The target is a DinB-like protein of the PF04978 family, from Streptomycetaceae.

Target sequence: MAVTEKLSDITPSHEVKALLGVLHGQRRHVVDILDGLDAQDLRRPVLPSGWHCLGLVQHLTLDVERFWFRAVVAGDQQVIRGLTSDDEAWKVSPEVAAVDVLDRYRQEAAFADDVITATPADAALAWWPHDVFGEPHLHTLRDVLLHVITETACHAGHLDAARELIDGRRWLVLT

Starting minibinder sequence: PVKPNRLLRLLVQFLAFHASSPEARRKVKKAYKKFMDENGAEFDEEGFDKFLDDASKHYPNFRNN

Co-folded model of the target and the binder:
């Protein structure tokens, strides 16, 4: 703990803390809206586009948290080399337990937090996928955080709708 | 049959949130053609349209611009 903080030499700015707080709220929303659903319901597609809740969580884990923070912000070469595969994050293998999908999301988010809290908001990205994306559309950690917040919030709303279709439970109880 | 890789799918998913537009479609098409050429496959319009639909089908806000 203390040794890690000393080695970082970075105290998160108010801006990074604020953005991370918003992201934490959205990640909590994703997990909490699924609480109480069993493994069968977590794999039940209830919208015509055919995704199910576990697939969406795995997508957030691999395509959003891992890709943007480990590959783009941090430049993790092992993650980058894996991007040449044709695997689809939305498809969860039948052998993978639902609890493992959710635990992997929490673990990836924790790794992302380590990257975020060690990085200034204006820091340049360690890697950009020029071969496919062309010139950078995002330039700094701030830009990546805004994108990840936007995508996570959008998907939290998708999960809200799916949850209501599954068993009638709603996120908001304002009347 | 040559299958688009994860990076091409990530490009489509990213553009769904930033710039779903004819410009975005042209950018994806350029990257797709390059990928197919580098893998010895011929570009065809139907294959591209199927790829684009598959890669974007889980983003209901990815729209017809």
């Amino acid at each position: 703990m203390a040794v890690t903080e000393k080695l970082s030499d970075i105290t998160p700015s108010h801006e990074v803390k604020a953005l991370l707080g918003v992201l934490h709220g959205q990640r909590r929303h994703v997990v909490d809206i699924l609480d109480g659903l069993d493994a069968q319901d977590l794999r039940r597609p209830v919208l015509p586009s055919g995704w199910h809740c576990l697939g969406l969580v795995q997508h957030l884990t691999l395509d959003v948290e891992r890709f943007w923070f480990r590959a783009v912000v941090a430049g993790d070469q092992q993650v980058i080399r894996g991007l040449t595969s044709d695997d689809e994050a939305w498809k969860v293998s039948p052998e993978v337990a639902a609890v493992d999908v959710l635990d992997r999301y929490r673990q990836e988010a924790a790794f992302a937090d380590d990257v975020i809290t060690a990085t200034p908001a204006d820091a340049a990205l360690a890697w950009w996928p020029h071969d496919v994306f062309g010139e950078p559309h995002l330039h700094t950690l701030r830009d990546v955080l805004l994108h990840v917040i936007t995508e996570t919030a959008c998907h939290a709303g998708h999960l809200d709708a799916a949850r209501e279709l599954i068993d009638g439970r709603r996120w908001l109880v304002l009347t | 049959p040559v299958k688009p890789n994860r990076l091409l799918r990530l490009l489509v998913q990213f553009l769904a949130f930033h710039a779903s537009s004819p410009e975005a479609r042209r950018k994806v098409k350029k990257a797709y053609k390059k990928f197919m050429d580098e893998n010895g496959a011929e570009f065809d319009e139907e294959g591209f349209d199927k790829f684009l639909d598959d890669a974007s089908k889980h983003y209901p806000n990815f729209r017809n611009n």

All structures and binding changes described here are computed predictions, not measurements.

## Candidate 1

Q: How would you describe the impact on binding of mutating the binder's leucine 7 to valine and histidine 58 to tyrosine?

A: Strongly negative, the prediction says, so the starting design remains the parent. In its first helix, Leu7 rests against the target's Phe67, Leu83, Pro129 and Val132, while its loop residue His58 lies against target Trp51 and Trp90. The candidate has no reliable placement. Valine may be too short for the hydrophobic patch, but either mutation could be responsible.

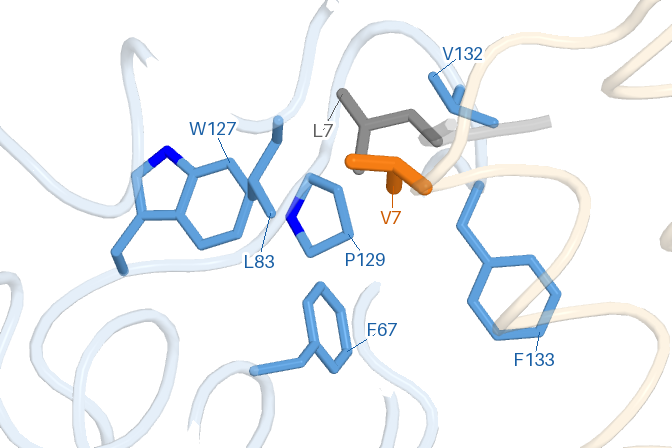
Binder leucine 7 to valine, with the old side chain gray, the new one orange and target residues, including Phe67, Leu83, Pro129 and Val132, blue. Each close-up shows one of several predicted models, with close polar atoms joined by dashes; the text follows the consensus of the predictions, so the two can differ.

## Candidate 2

Q: What happens to binding of the target when the binder carries leucine 11 to tyrosine?

A: Predicted binding improves, and this candidate becomes the parent. On the first helix, Tyr11 keeps leucine's contacts with the target's Val132 and Phe133, and binder Arg9 gains a hydrogen bond to the backbone of target Asp86. The broader aromatic ring may cover the hydrophobic pair more fully.

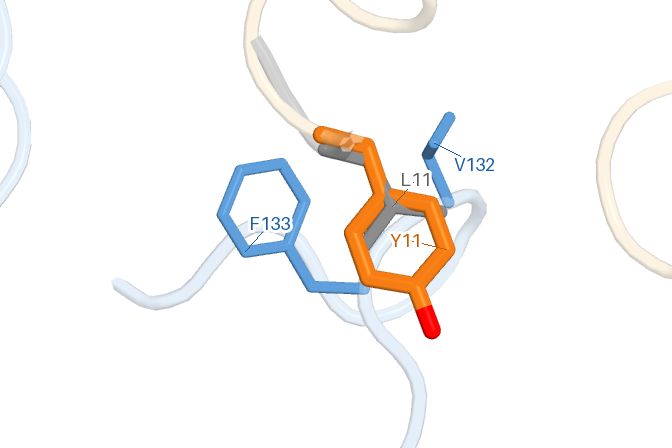
Binder leucine 11 to tyrosine, beside target Val132 and Phe133.

## Candidate 3

Q: Is binding better after mutating the binder's proline 4 to arginine and phenylalanine 17 to aspartate, or not?

A: No, it is predicted to be far worse, and the parent stays. Its loop residue Pro4 only grazes target Asp86, whereas Phe17, in the first helix, sits against target His147, Thr150, Glu151 and Cys154. No dependable complex emerges. Replacing that ring with a negative charge near Glu151 is a plausible cause, though the mutations are not tested separately.

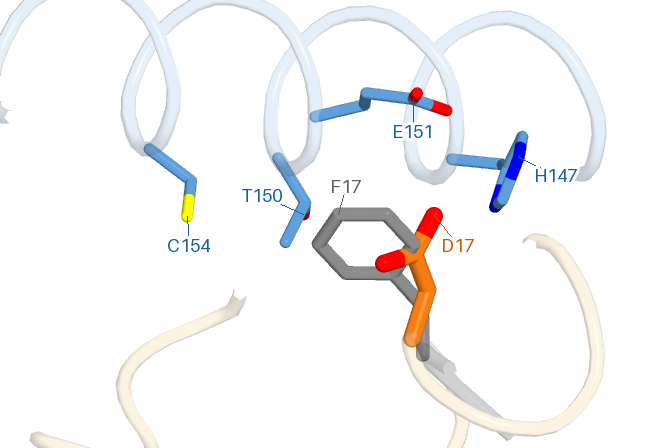
Binder phenylalanine 17 to aspartate, with target His147, Thr150, Glu151 and Cys154.

## Candidate 4

Q: What is the impact on binding of mutating the binder's histidine 58 to isoleucine?

A: Sharply negative in the model, so the mutation is dropped. The parent's His58 leans on the target's Trp51 and Trp90, but with isoleucine the binder's position becomes uncertain. A bulky, branched side chain may suit this loop and the neighboring tryptophans less well than a flat ring does.

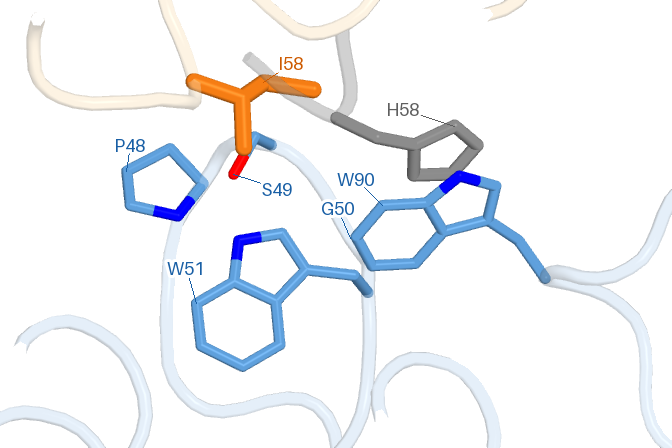
Binder histidine 58 to isoleucine, laid onto the parent's pose near target Trp51 and Trp90.

## Candidate 5

Q: What happens to binding when the binder carries lysine 3 to arginine?

A: Binding is expected to improve, making this the new parent. Lys3, in the binder's opening loop, has no lasting contact, while Arg3 just brushes the target's Asp86. Arginine's longer reach and broader charged group may suit that acidic residue. Yet the contact is faint, and binder Gln13 loses its hydrogen bond to target Trp90, so the contacts explain little of the gain.

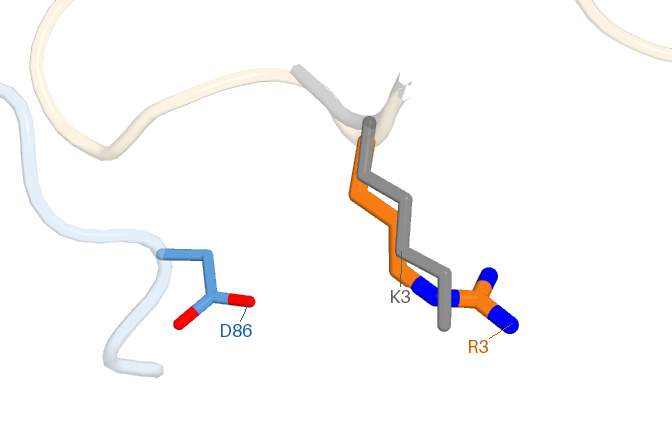
Binder lysine 3 to arginine, near target Asp86.

## Candidate 6

Q: Is binding better after mutating the binder's leucine 10 to isoleucine and histidine 58 to glycine, or not?

A: Better, yes, by prediction, and both mutations pass into the parent. In the first helix, Ile10 meets the target's Asp63 and Phe67, as leucine does. Gly58 gives up histidine's contacts with target Trp51 and Trp90, and its backbone forms a hydrogen bond to target His158. Binder Lys57 takes over the tryptophans, and binder Gln13 settles against target His59. Glycine's flexibility may let the loop rearrange, but neither mutation can be credited alone.

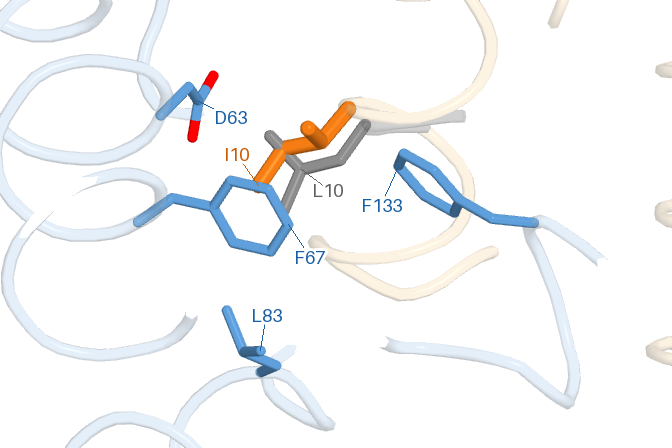
Binder leucine 10 to isoleucine, with target Asp63, Phe67, Leu83 and Phe133.

## Candidate 7

Q: How would you describe the impact of mutating the binder's leucine 7 to tryptophan and histidine 18 to serine?

A: Very negative for predicted binding, so neither is kept. Trp7 reaches the target's Trp127 but loses leucine's contacts with target Phe67 and Phe133, along with the backbone hydrogen bond to target Leu83. Ser18 lacks histidine's hydrogen bond to target His147, and binder Phe14 parts from Phe133. Tryptophan may be too large to seat the helix well, although the serine could also contribute.

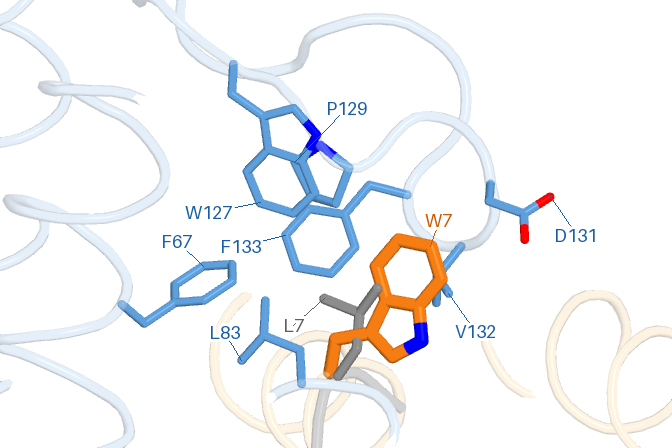
Binder leucine 7 to tryptophan, among target Phe67, Leu83, Trp127, Pro129 and Val132.

## Candidate 8

Q: What happens to binding when the binder carries phenylalanine 17 to serine?

A: Modelled binding deteriorates greatly, and the parent keeps Phe17. Its ring spans the target's His147, Thr150, Glu151 and Cys154, whereas serine only skims His147. Since this mutation comes alone, it suggests that covering this surface matters, even though much of it is polar.

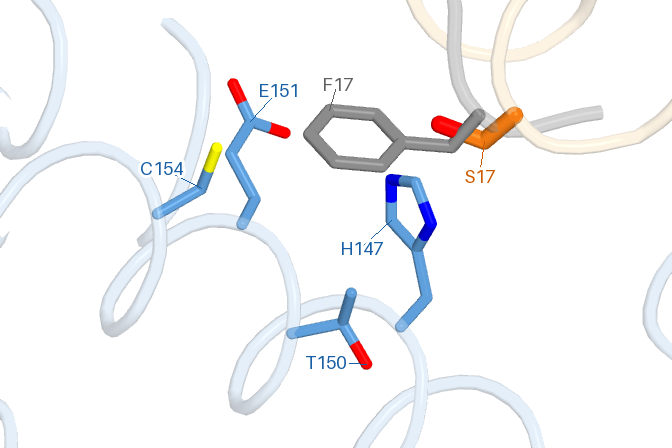
Binder phenylalanine 17 to serine, facing target His147, Thr150, Glu151 and Cys154.

## Candidate 9

Q: Is binding better after mutating the binder's tyrosine 11 to valine and arginine 63 to threonine, or not?

A: No, it is computed to be much worse, and the parent stands. Val11 still touches the target's Val132 and Phe133, but binder Leu7 loses Phe133, and binder Gln13 no longer rests against target His59. The binder's loop position 63 has no persistent contact in either form. That points toward the smaller side chain at position 11, without proving it responsible.

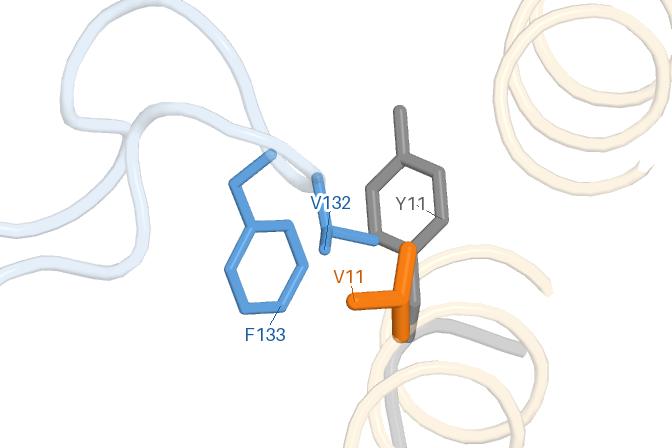
Binder tyrosine 11 to valine, beside target Val132 and Phe133.

## Candidate 10

Q: What is the impact of returning the binder's arginine 3 to lysine and isoleucine 10 to leucine?

A: Strongly negative for expected binding, so the parent is retained. There, Arg3 lies against target Asp86 and Ile10 against target Asp63 and Phe67, while the candidate cannot be placed with confidence. It differs from candidate 2 only by Gly58, which suggests that the glycine needs Arg3, Ile10 or both to work well.

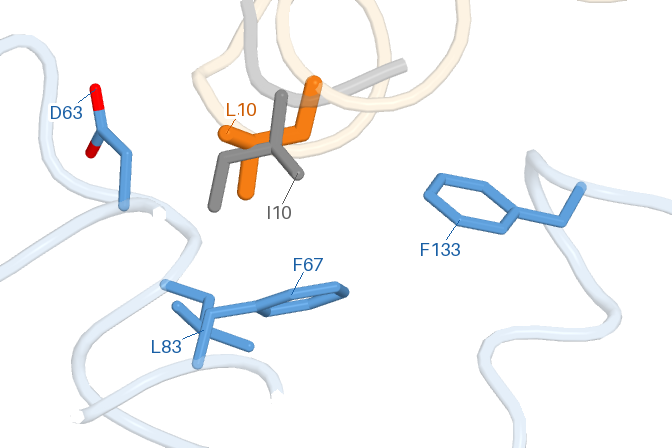
Binder isoleucine 10 to leucine, with target Asp63, Phe67, Leu83 and Phe133.

## Candidate 11

Q: What happens to binding when the binder carries phenylalanine 17 to leucine?

A: Predicted binding falls steeply, and the mutation is discarded. The parent's ring covers target His147, Thr150, Glu151 and Cys154, but leucine yields no trustworthy arrangement. Hydrophobicity alone seems insufficient here, and the size or flat face of phenylalanine probably matters too.

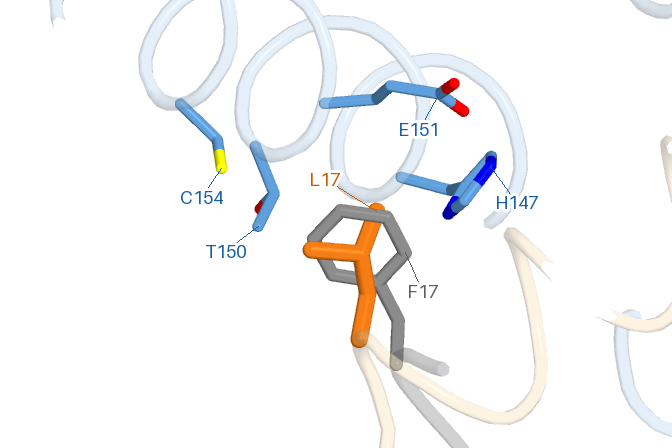
Binder phenylalanine 17 to leucine, near target His147, Thr150, Glu151 and Cys154.

## Candidate 12

Q: Is binding better after mutating the binder's isoleucine 10 to serine, or not?

A: No, the prediction is far worse, so Ile10 stays. It fits against the target's Asp63 and Phe67, while the serine candidate finds no convincing position. A small hydroxyl-bearing side chain could in principle pair with aspartate, but it probably offers too little nonpolar surface to Phe67.

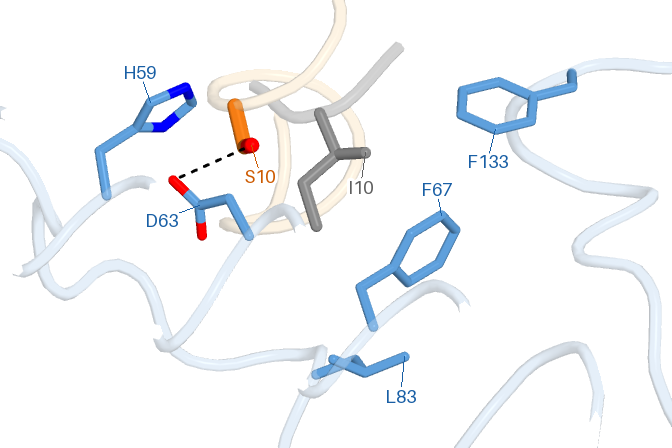
Binder isoleucine 10 to serine, with target His59, Asp63 and Phe67.

## Candidate 13

Q: How would you describe the impact of mutating the binder's isoleucine 10 to tyrosine and phenylalanine 17 to histidine?

A: Heavily negative for modelled binding, and neither carries forward. The parent's Ile10 contacts target Asp63 and Phe67, and its Phe17 contacts the target helix bearing His147 and Cys154. The new contacts are unknown because the complex is uncertain. Tyrosine may crowd the first site, the smaller and more polar histidine may underfill the second, or both.

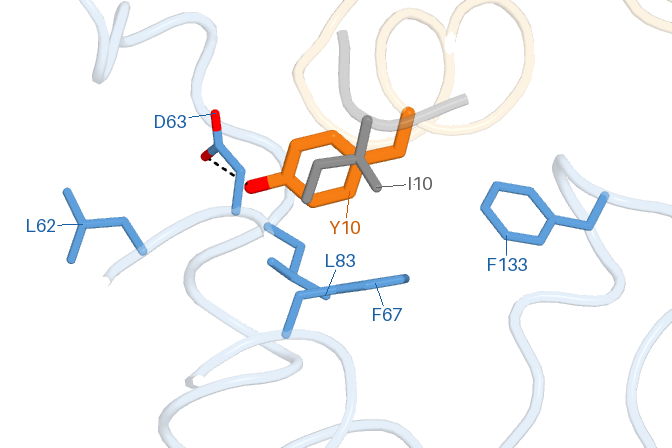
Binder isoleucine 10 to tyrosine, near target Leu62, Asp63 and Phe67.

## Candidate 14

Q: What happens to binding when the binder carries arginine 3 to glutamate?

A: Binding is predicted to deteriorate severely, so the parent keeps Arg3. That arginine rests on the target's Asp86, in a loop that also holds Asp87 and Glu88. With glutamate, no clear bound arrangement appears. Repulsion from this acidic stretch is a reasonable inference, consistent with both lysine and arginine being accommodated in parent designs.

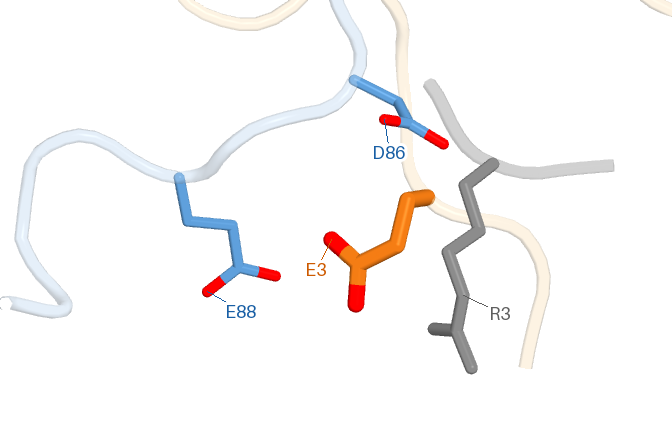
Binder arginine 3 to glutamate, laid onto the parent's pose near target Asp86 and Glu88.

## Candidate 15

Q: Is binding better after mutating the binder's isoleucine 10 to methionine, or not?

A: No, it is expected to be much worse, and the parent is unchanged. Its Ile10 nestles against target Asp63 and Phe67, while methionine leaves the binding geometry unresolved. Both side chains are hydrophobic, so shape probably matters: a long, flexible chain may fit less snugly than a compact, branched one.

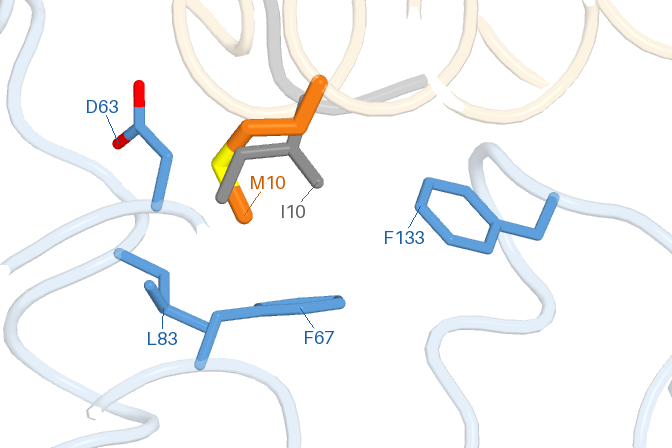
Binder isoleucine 10 to methionine, among target Asp63, Phe67, Leu83 and Phe133.

## Candidate 16

Q: What is the impact of mutating the binder's asparagine 5 to phenylalanine and glutamine 13 to valine?

A: Very negative for computed binding, and both are dropped. In the binder's opening loop, Asn5 touches target Thr84, but Phe5 finds no stable partner. Val13, in the first helix, cannot make glutamine's hydrogen bond to target His59 and only grazes that residue and target Glu151. Backbone hydrogen bonds also vanish from binder Arg6 to target Ser85 and from binder Leu7 to target Leu83. Polar anchoring seems to weaken in both regions, though each mutation's share is unknown.

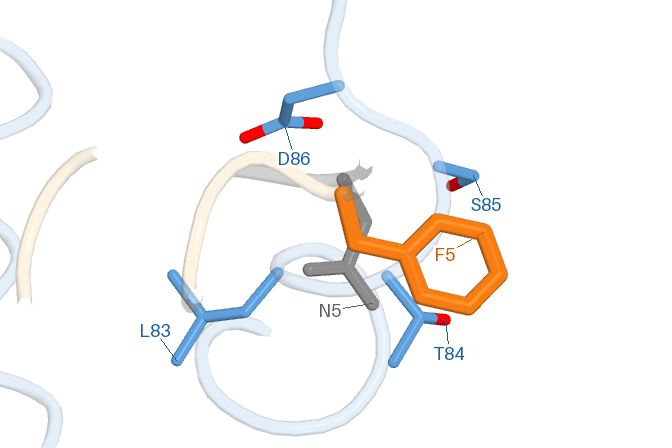
Binder asparagine 5 to phenylalanine, alongside target Leu83, Thr84, Ser85 and Asp86.

## Candidate 17

Q: What happens to binding when the binder carries arginine 3 to methionine and arginine 6 to tryptophan?

A: Predicted binding drops sharply, and the parent stays. Its Arg3 touches target Asp86, while Arg6, at the start of the first helix, makes a salt bridge to target Asp63 and backbone hydrogen bonds to target Leu83 and Ser85. The candidate has no well-defined placement. Losing positive charge beside these aspartates is a likely cause, through either mutation or both.

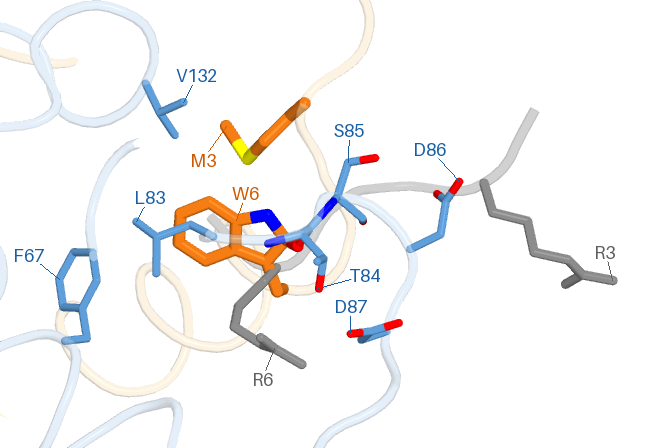
Binder arginine 6 to tryptophan and arginine 3 to methionine, near target Phe67, Leu83, Ser85 and Asp86.

## Candidate 18

Q: Is binding better after mutating the binder's phenylalanine 14 to aspartate, or not?

A: No, it is far worse in the model, so Phe14 is retained. From the middle of the first helix, this ring lodges among the target's Trp68, Phe133, His137, Leu138 and His147. Aspartate gives no reliable complex, probably because it removes extensive packing and brings a charge into a largely aromatic and hydrophobic pocket.

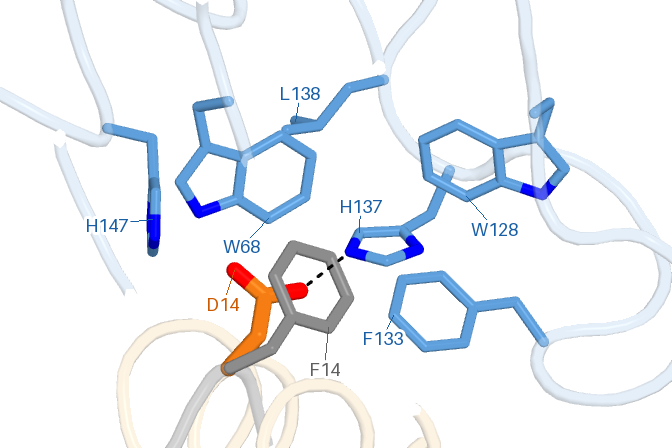
Binder phenylalanine 14 to aspartate, among target Trp68, Phe133, His137, Leu138 and His147.

## Candidate 19

Q: How would you describe the impact of mutating the binder's isoleucine 10 to tryptophan and glutamine 13 to phenylalanine?

A: Strongly negative for predicted binding, and neither is kept. The parent's Ile10 meets target Asp63 and Phe67, and its Gln13 forms a hydrogen bond to target His59. Where the candidate would sit is unclear. Large rings a helical turn apart may crowd the interface, and phenylalanine cannot supply that bond, but these effects cannot be separated.

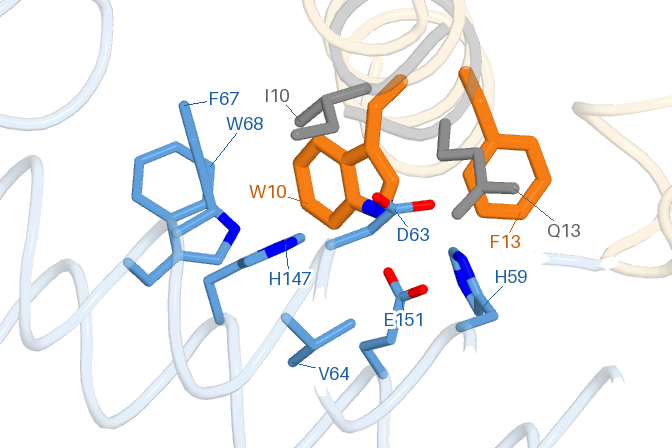
Binder isoleucine 10 to tryptophan and glutamine 13 to phenylalanine, near target His59, Asp63, Phe67 and Glu151.

## The resulting design

The best design overall is candidate 6, predicted to bind far better than the start and modelled with a confident interface. It carries lysine 3 to arginine, leucine 10 to isoleucine, leucine 11 to tyrosine and histidine 58 to glycine.

Final sequence: PVRPNRLLRIYVQFLAFHASSPEARRKVKKAYKKFMDENGAEFDEEGFDKFLDDASKGYPNFRNN

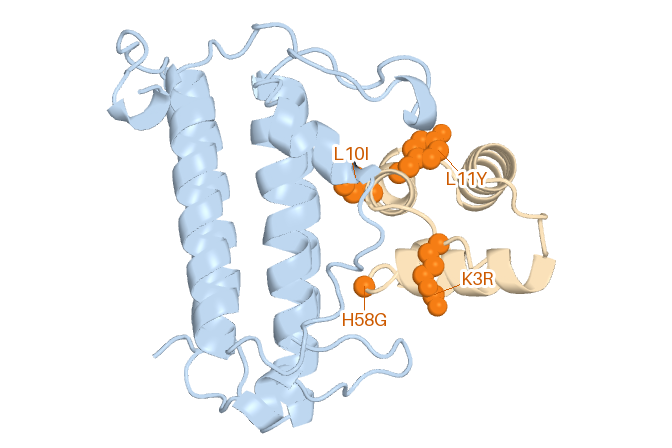
The whole final complex, with the target pale blue, the binder pale orange and side chains that differ from the start as orange spheres.

## What this target wants from a binder

The predictions favor a first helix with closely fitted hydrophobic side chains. Single mutations give the clearest support for Phe14 in the pocket around target Trp68, Phe17 across the helix bearing target His147, compact, branched Ile10 against target Phe67, and Tyr11 over target Val132 and Phe133. Binder Leu7 completes this face, although its replacements are tested only alongside other mutations.

Around that core, the predictions favor positive charge toward the target's acidic residues, with binder Arg3, Arg6 and Arg9 meeting target Asp86, Asp63 and Glu88, respectively. The best model also has hydrogen bonds from binder Gln13 and His18 to target His59 and His147. In the binder's closing loop, Lys57 covers target Trp51 and Trp90, Tyr59 bonds to target Glu151 and His155, and the backbone of Gly58 bonds to target His158. That glycine is favored only in a design that also carries Arg3 and Ile10.

The predictions argue against acidic residues at binder positions 3 and 14, serine or methionine at 10, serine or leucine at 17, and isoleucine at 58. Large aromatic rings at positions 5, 6, 7, 10 and 13 and aspartate at 17 also look unfavorable, on the weaker evidence of paired mutations. Even when one hydrophobic side chain replaces another, size and shape appear to matter greatly.